# Nanobody substitutions against protein insensitive-like

The target is protein insensitive-like, from Papilionoidea: MVPIGDGNAKIPMEIYTSIKWDSYTMATRNLLSAVFPRHILATHSLSGNRSPAFPNKPAKEKLDPKLVHDIVKTVVEKCGVPENIVRKAITSKCADETKMLRHRQKNKIE

The starting nanobody, numbered sequentially and not by an antibody scheme, is: DVQLQASGGGSVQAGGSLRLSCVASQNSPLPDAAGWYRQVPGSQRERVALIFEDTIIYAGSVEGRFTISRDNAKNSIYLQMNNLKPEDSAVYYCRAEKDRAYWGQGTQVTVSS

Predicted complex (target, then binder):
Amino acid sequence: MVPIGDGNAKIPMEIYTSIKWDSYTMATRNLLSAVFPRHILATHSLSGNRSPAFPNKPAKEKLDPKLVHDIVKTVVEKCGVPENIVRKAITSKCADETKMLRHRQKNKIE
Amino acid sequence: DVQLQASGGGSVQAGGSLRLSCVASQNSPLPDAAGWYRQVPGSQRERVALIFEDTIIYAGSVEGRFTISRDNAKNSIYLQMNNLKPEDSAVYYCRAEKDRAYWGQGTQVTVSS
């Protein structure tokens, strides 16, 4: 296991060496998948905010901020991009995983 | 799969302008993450500008002179290059990415003194 960022997140060496650092989006998505279980990515968010417009929907929990920081720091350093565009890539991955989870749940309900 | 077609390169004098275009083909929408890169012979490709939805990033050497934009109706991104300098001479490539990267072919930009 290789520590990344400040060392709270650790990933397998094989994953770390396979990451293509010329793509900040692919690096971000690969690191997220290596650090977090898929169901966590599908059910958590960066902010964890509850929507005031839909008060009956539960607030999402935040992804562990220490692990997110390690991912962001690593992508910023290795890919040479600012934090704001890395955060966009994280939100995009979580949204994709939420969509895929809903499809799996719908297919199981007959 | 996304196929990218870049165009708009050419020769201009220093202080001139060019507009590069990159269009994604057919039935494949341009991914939200895209950008422009350039390469001088003997060097690695360097990032010029990135766009992800409403977030835009420029290399320091081009900030204030270059503008990246996207037109979803035309499935395209653009690079408006103003106040061109000889050091901007390079082959310019567009790129789009999501789970994999897609590259356009290069278009040559040559800026003479």

None of these binders has been made or tested, and all structures and binding effects are predictions.

1. What does A33D do in the binder's CDR1? Against the starting design, which is the first incumbent, or best design so far, it is computed to be strongly unfavorable. Ala33 only grazes the target's Tyr24 and Thr25, and with aspartate there is no reliable binding pose. A larger, charged side chain may be hard to accommodate so near these residues.

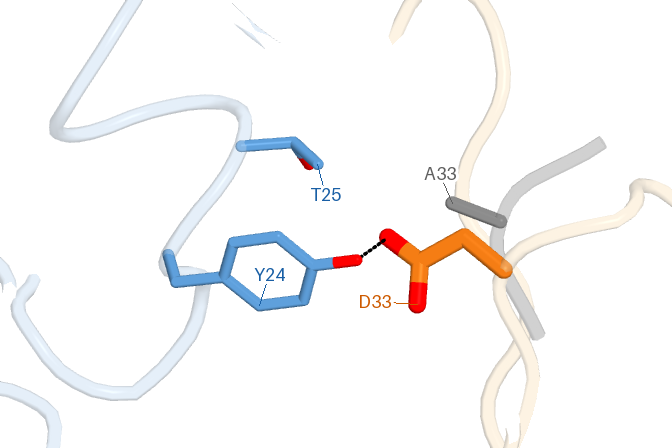
A33D beside target Tyr24 and Thr25, with the old side chain gray, the new one orange and target residues blue. In every panel, a dashed line is a polar contact in that particular model; only those that persist from model to model count as bonds in the text.

2. How does F52P fare in CDR2? This substitution is computed to be highly unfavorable. The Phe52 ring lies across the target's Tyr24, Thr25, Ile85, Lys88 and Ala89, whereas the variant cannot be placed with confidence. Proline removes that broad nonpolar surface and may also distort the backbone.

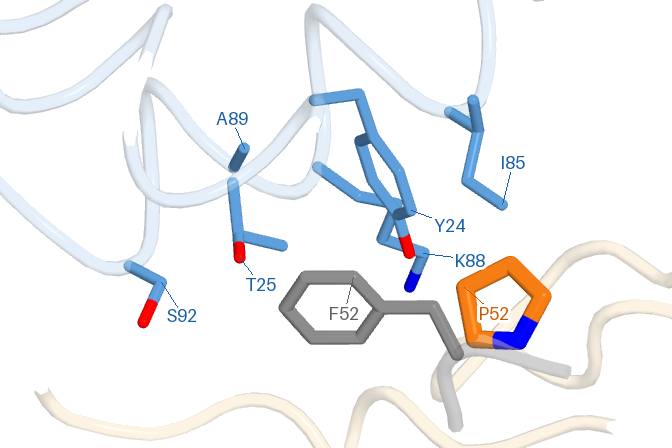
F52P laid onto the incumbent's pose, with target Tyr24, Thr25, Ile85, Lys88 and Ala89.

3. What follows from A101L in CDR3? The change is computed to be favorable, and this variant becomes the incumbent. Ala101 scarcely reaches the target's Met26, but leucine rests against both Met26 and Ser23, and the binder's Glu97 gains contact with target Tyr24. The longer nonpolar side chain probably fills space that alanine leaves empty.

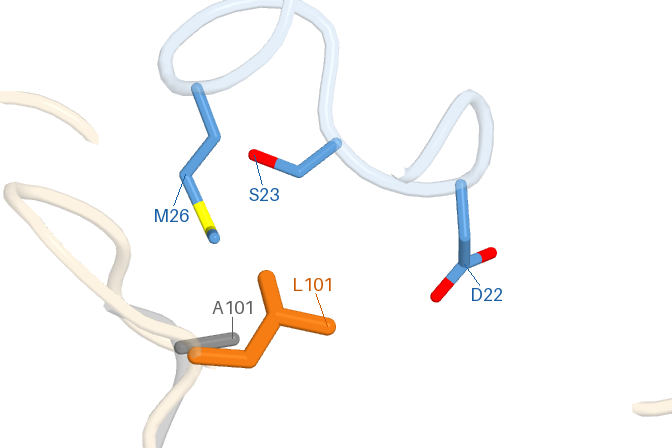
A101L with target Asp22, Ser23 and Met26.

4. What happens with E97K, also in CDR3? It is computed to be very unfavorable. Glu97 hydrogen-bonds to the target's Ser23 and Thr25 and lies against Tyr24, while lysine leaves no dependable pose. Its positively charged amine cannot accept hydrogen bonds as a carboxylate does, which is a likely cause.

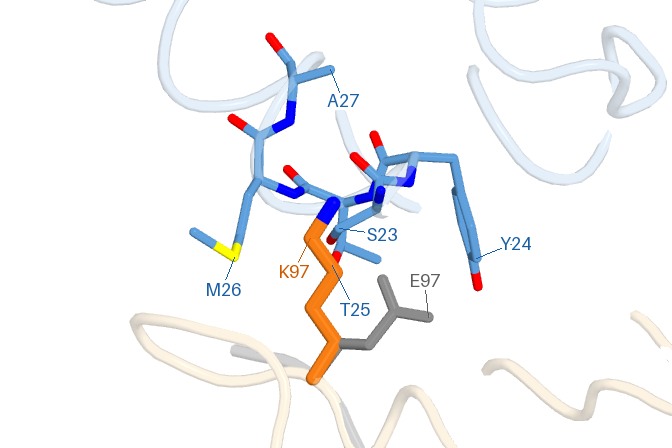
E97K laid onto the incumbent's pose, with target Ser23, Tyr24, Thr25 and Met26.

5. How does T55Q in CDR2 compare with the incumbent? Its effect is computed to be strongly unfavorable. Thr55 sits against the target's Ile85, and the variant has no trustworthy placement. Glutamine is longer and lacks threonine's branched shape, so it may fit this spot poorly.

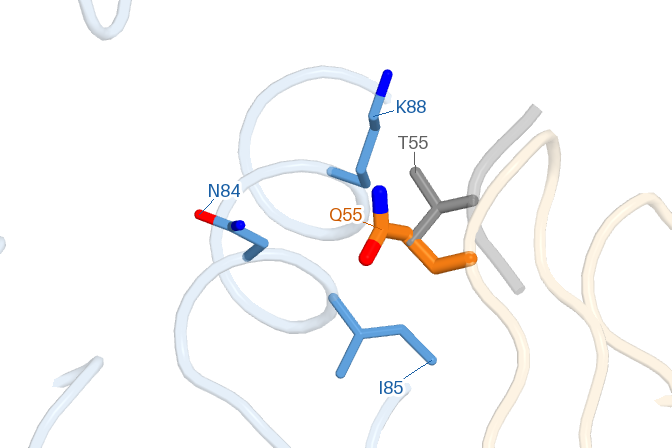
T55Q with target Asn84, Ile85 and Lys88.

6. What about A33L, a nonpolar substitution in CDR1? Leucine is computed to be highly unfavorable here. In place of alanine's faint contact with target Tyr24 and Thr25, there is again no convincing pose. Since charged and nonpolar replacements behave alike, limited room is the simplest inference.

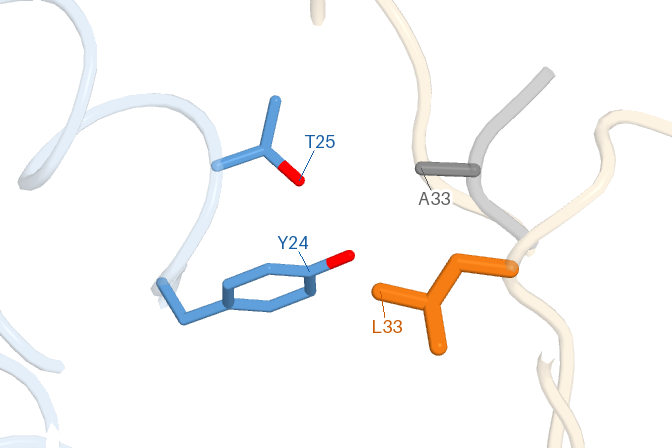
A33L with target Tyr24 and Thr25.

7. What is the effect of E97D, which keeps the charge on a shorter side chain? The variant is computed to be unfavorable. Asp97 retains hydrogen bonds to the target's Ser23 and Thr25 and still lies against Thr25, but it no longer packs with Ser23 or Tyr24. The carboxylate seems to preserve the pose, with glutamate's extra methylene giving a closer fit.

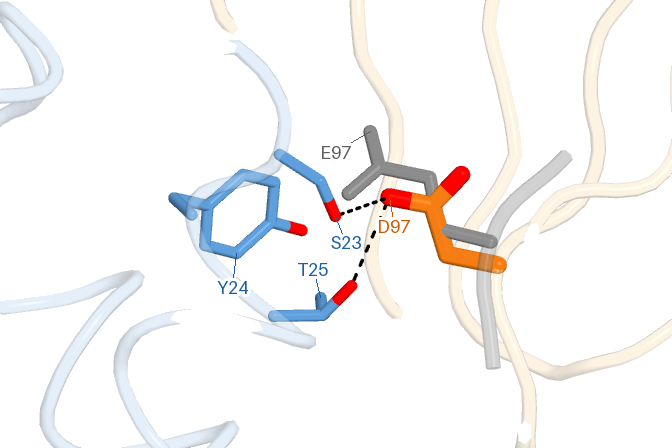
E97D with target Ser23, Tyr24 and Thr25.

8. And E97L at the same position? This one is computed to be very unfavorable. Leucine cannot reproduce the hydrogen bonds from Glu97 to target Ser23 and Thr25, and no reliable pose emerges. Nonpolar bulk appears to be no substitute for these polar contacts.

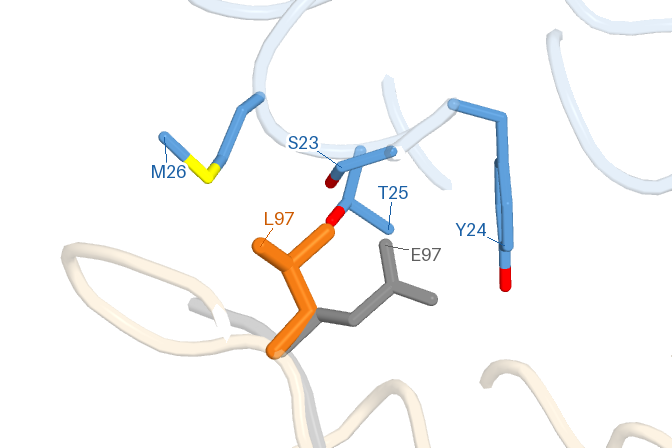
E97L laid onto the incumbent's pose, with target Ser23, Tyr24, Thr25 and Met26.

9. What comes of F52G in CDR2? Removing the ring is computed to be unfavorable. The broad contact of Phe52 shrinks to a brush with target Ile85, and the binder's framework residue Arg47 loses its hydrogen bond to the backbone of target Cys79. The binder's Ala33 now meets Tyr24, its Thr55 hydrogen-bonds to Asn84, and its Ile57 reaches Val81, but these gains apparently do not replace the ring. Unlike proline, glycine still allows a pose, perhaps because it leaves the backbone free.

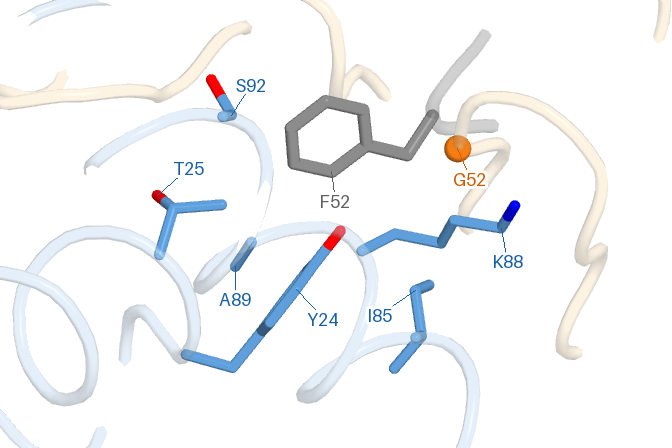
F52G with target Tyr24, Thr25, Ile85, Lys88 and Ala89.

10. How does D99E in CDR3 turn out? It is computed to be about neutral, so the incumbent stays. Asp99 forms a salt bridge with target Arg29 in the starting design, but in the incumbent it only skims Met26. Glutamate lightly touches both target residues, seemingly too little to matter.

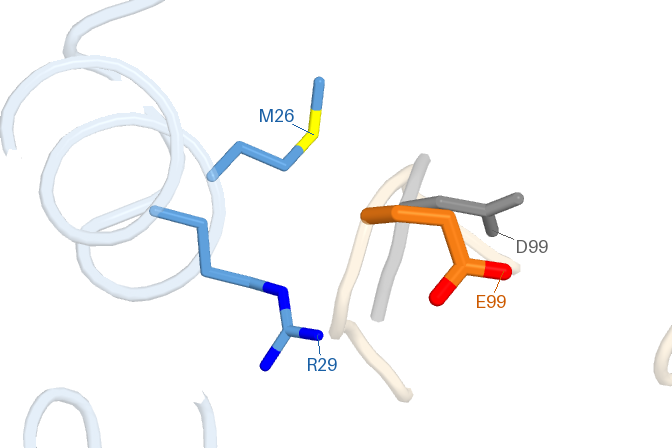
D99E with target Met26 and Arg29.

11. What does E53D do in CDR2? The shorter acid is computed to make little difference and is not kept. The salt bridge from Glu53 to target Lys88 fades to a marginal contact, while the binder's Thr55 gains packing against that lysine. Either the gain offsets the loss or this bridge contributes little.

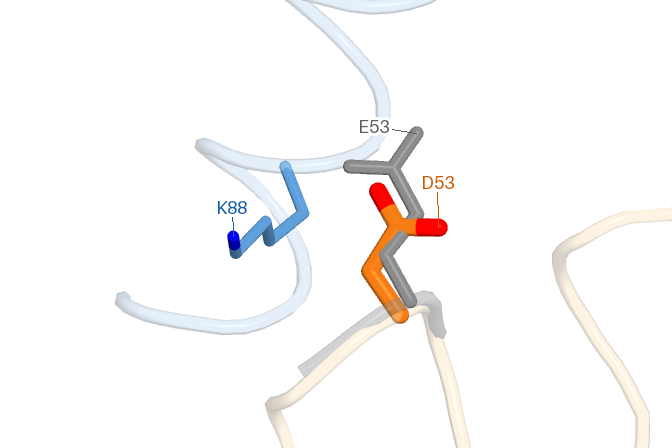
E53D with target Lys88.

12. What about D54G, one position along? This substitution is computed to be unfavorable. Asp54 also forms a salt bridge with target Lys88, whereas glycine makes no lasting contact, and the bridge from the binder's Glu53 disappears too. Asp54 may therefore both pair with the lysine and help position its own neighbor.

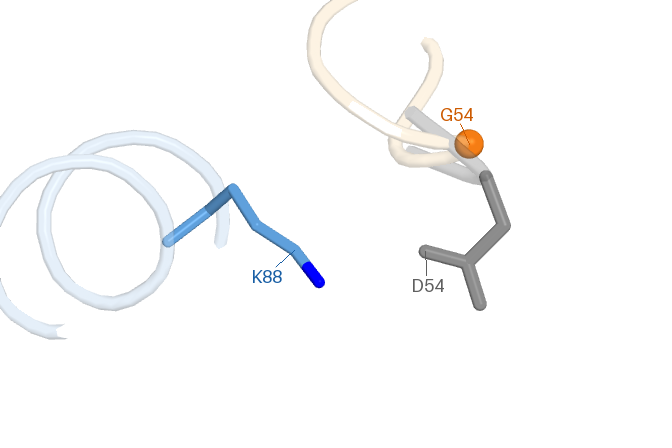
D54G with target Lys88.

13. How does D54F compare? Phenylalanine is computed to be strongly unfavorable. The salt bridge to target Lys88 is lost, and the ring finds no stable contact in exchange. Both replacements point to a need for the acid, though the contacts do not explain why this one costs more than glycine.

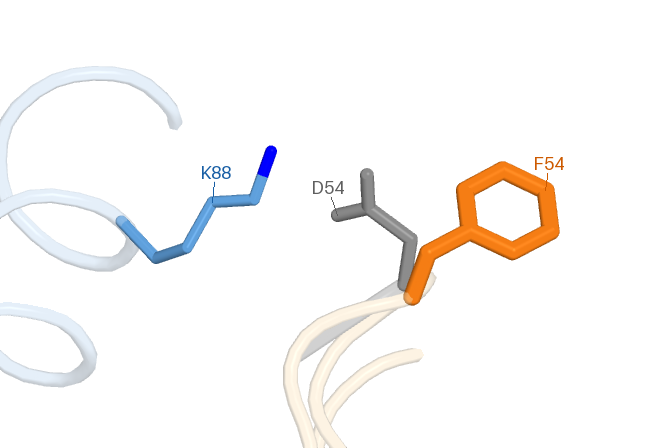
D54F with target Lys88.

14. What results from T55W in CDR2? The outcome is computed to be highly unfavorable. Tryptophan extends threonine's contact with target Ile85 to Asn84 and Lys88, while the binder's Glu97 loses its packing with target Tyr24. Taken with glutamine, this suggests that a larger side chain here disturbs the overall fit, even when it touches more of the target.

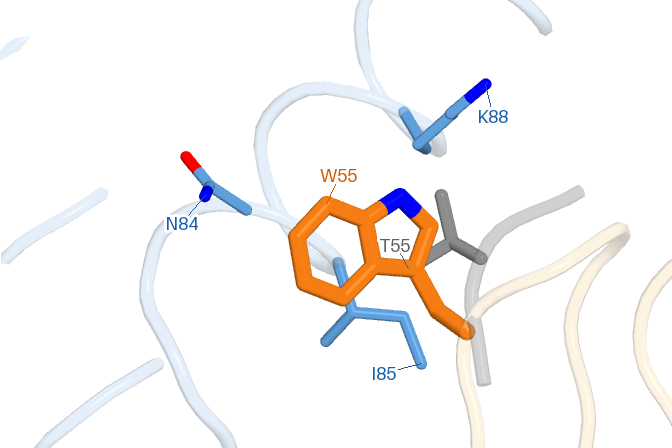
T55W with target Asn84, Ile85 and Lys88.

15. What happens when D99S removes a charge from CDR3? The effect is computed to be roughly neutral, and the incumbent is unchanged. Aspartate's slight contact with target Met26 becomes equally slight contact with Met26 and Arg29. With glutamate and serine both tolerated, this position seems peripheral.

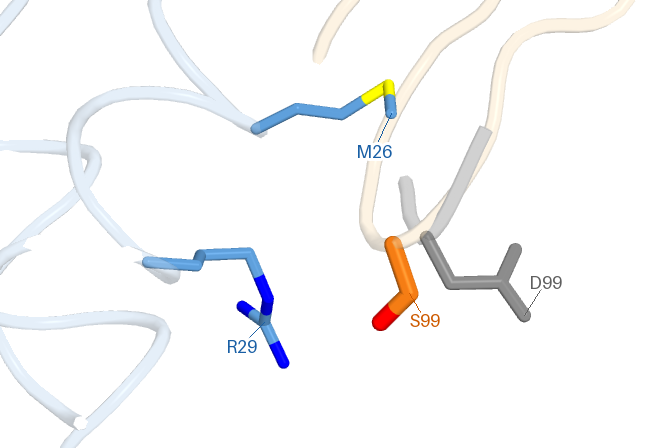
D99S with target Met26 and Arg29.

16. How does E97W fare in CDR3? Tryptophan is computed to be very unfavorable. Where glutamate hydrogen-bonds to target Ser23 and Thr25, the bulky ring yields no credible pose. Of the replacements at this position, only aspartate keeps a pose, which suggests that the carboxylate anchors the binder.

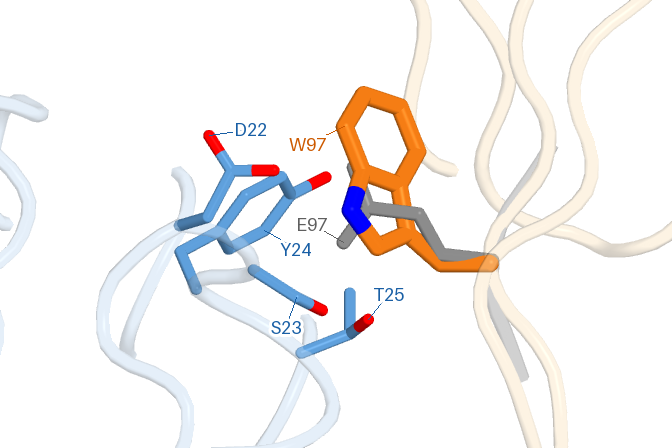
E97W laid onto the incumbent's pose, with target Asp22, Ser23, Tyr24 and Thr25.

17. What follows from L50S in CDR2? It is computed to be strongly unfavorable. Leu50 rests against target Tyr24, but serine makes no persistent contact, and the binder's Arg47 loses its hydrogen bond to the backbone of target Gly80. The binder's Thr55 gains a hydrogen bond to Asn84 and its Ile57 meets Val81, as with F52G. The interface may be shifting around a gap that the small polar side chain cannot fill.

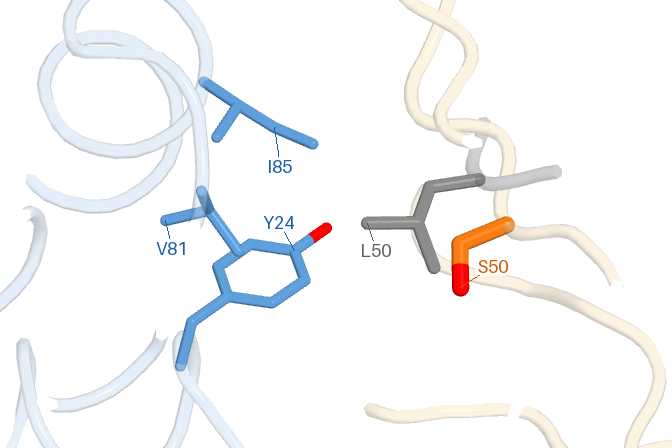
L50S with target Tyr24, Val81 and Ile85.

18. What is the effect of I57V in CDR2? This substitution is computed to be favorable, making the variant the new incumbent. Valine keeps isoleucine's contacts with target Pro82 and Ile85, and the binder's Thr55 gains packing against target Asn84. Trimming a methyl group may let this part of CDR2 settle closer while staying nonpolar.

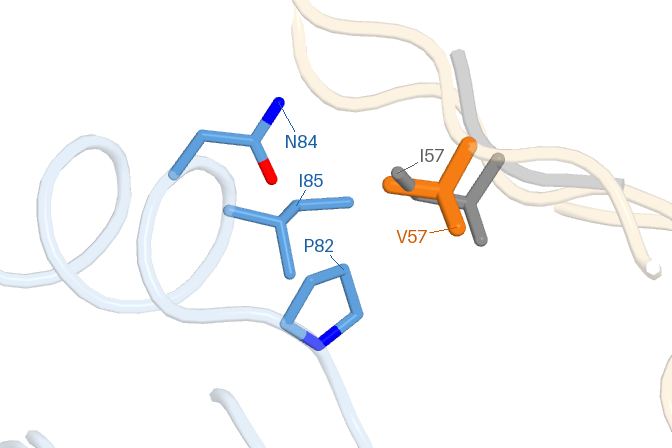
I57V with target Pro82, Asn84 and Ile85.

19. What does I56S do next door? The variant is computed to be highly unfavorable. Ile56 hardly touches target Asn84, and serine has no steady contact. Elsewhere, the binder's Leu50, Glu53 and Thr55 lose packing with target Ile85, Lys88 and Asn84, respectively, while its Lys98 gains contact with target Arg29 and a salt bridge to target Asp96. Such widespread changes suggest that Ile56 supports the shape of CDR2.

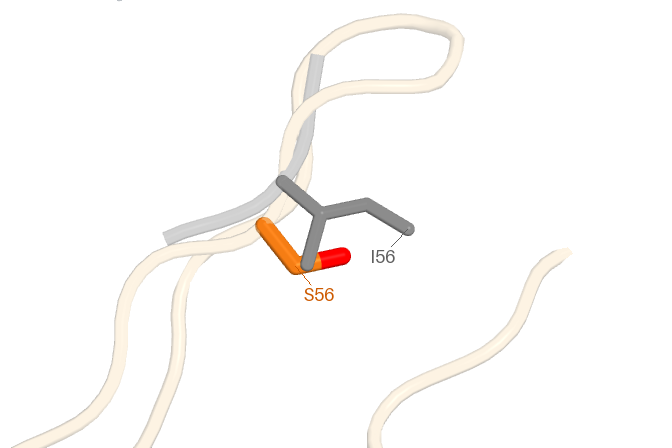
Close-up of I56S, with no target residue near enough to be drawn.

The best design overall carries A101L+I57V. Relative to the start, the pair is computed to be strongly favorable, and the modelled interface is confident.

The final sequence is: DVQLQASGGGSVQAGGSLRLSCVASQNSPLPDAAGWYRQVPGSQRERVALIFEDTIVYAGSVEGRFTISRDNAKNSIYLQMNNLKPEDSAVYYCRAEKDRLYWGQGTQVTVSS

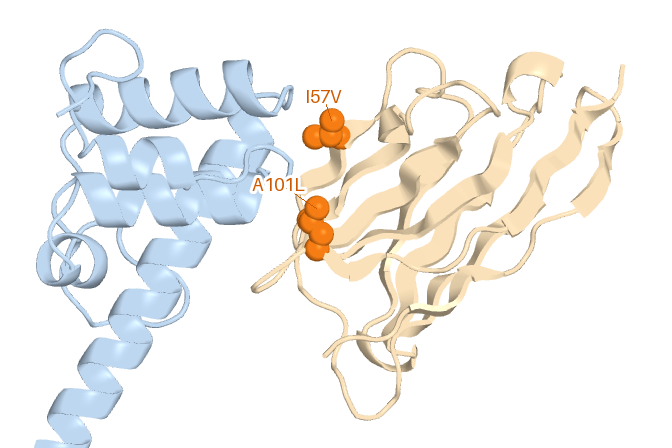
The final complex, with the target pale blue, the binder pale orange and the side chains changed by A101L+I57V as orange spheres.

What does this target want from a binder? The predictions favor nonpolar cover for its helical surface around Tyr24 and Ile85. The binder supplies this with an aromatic ring at position 52, leucine at 50 and a compact valine at 57, which also meets target Pro82. Leucine at binder position 101 adds cover over target Asp22, Ser23 and Met26.

Among polar contacts, the predictions favor glutamate at binder position 97, hydrogen-bonding to target Ser23 and Thr25, and aspartate at 54, paired with target Lys88. The binder's Arg47 bonds to the target backbone at Cys79 and Gly80, and its Arg95 to the backbone at Asp22, though neither arginine is varied here. Binder position 53 tolerates either acid, and 99 accepts aspartate, glutamate or serine.

The predictions argue against enlarging the binder's Ala33 or Thr55, removing the acid at 54 or 97, stripping the ring from 52, or putting a small polar residue at 50 or 56. Ile56 is worth keeping even though it makes so little contact with the target itself.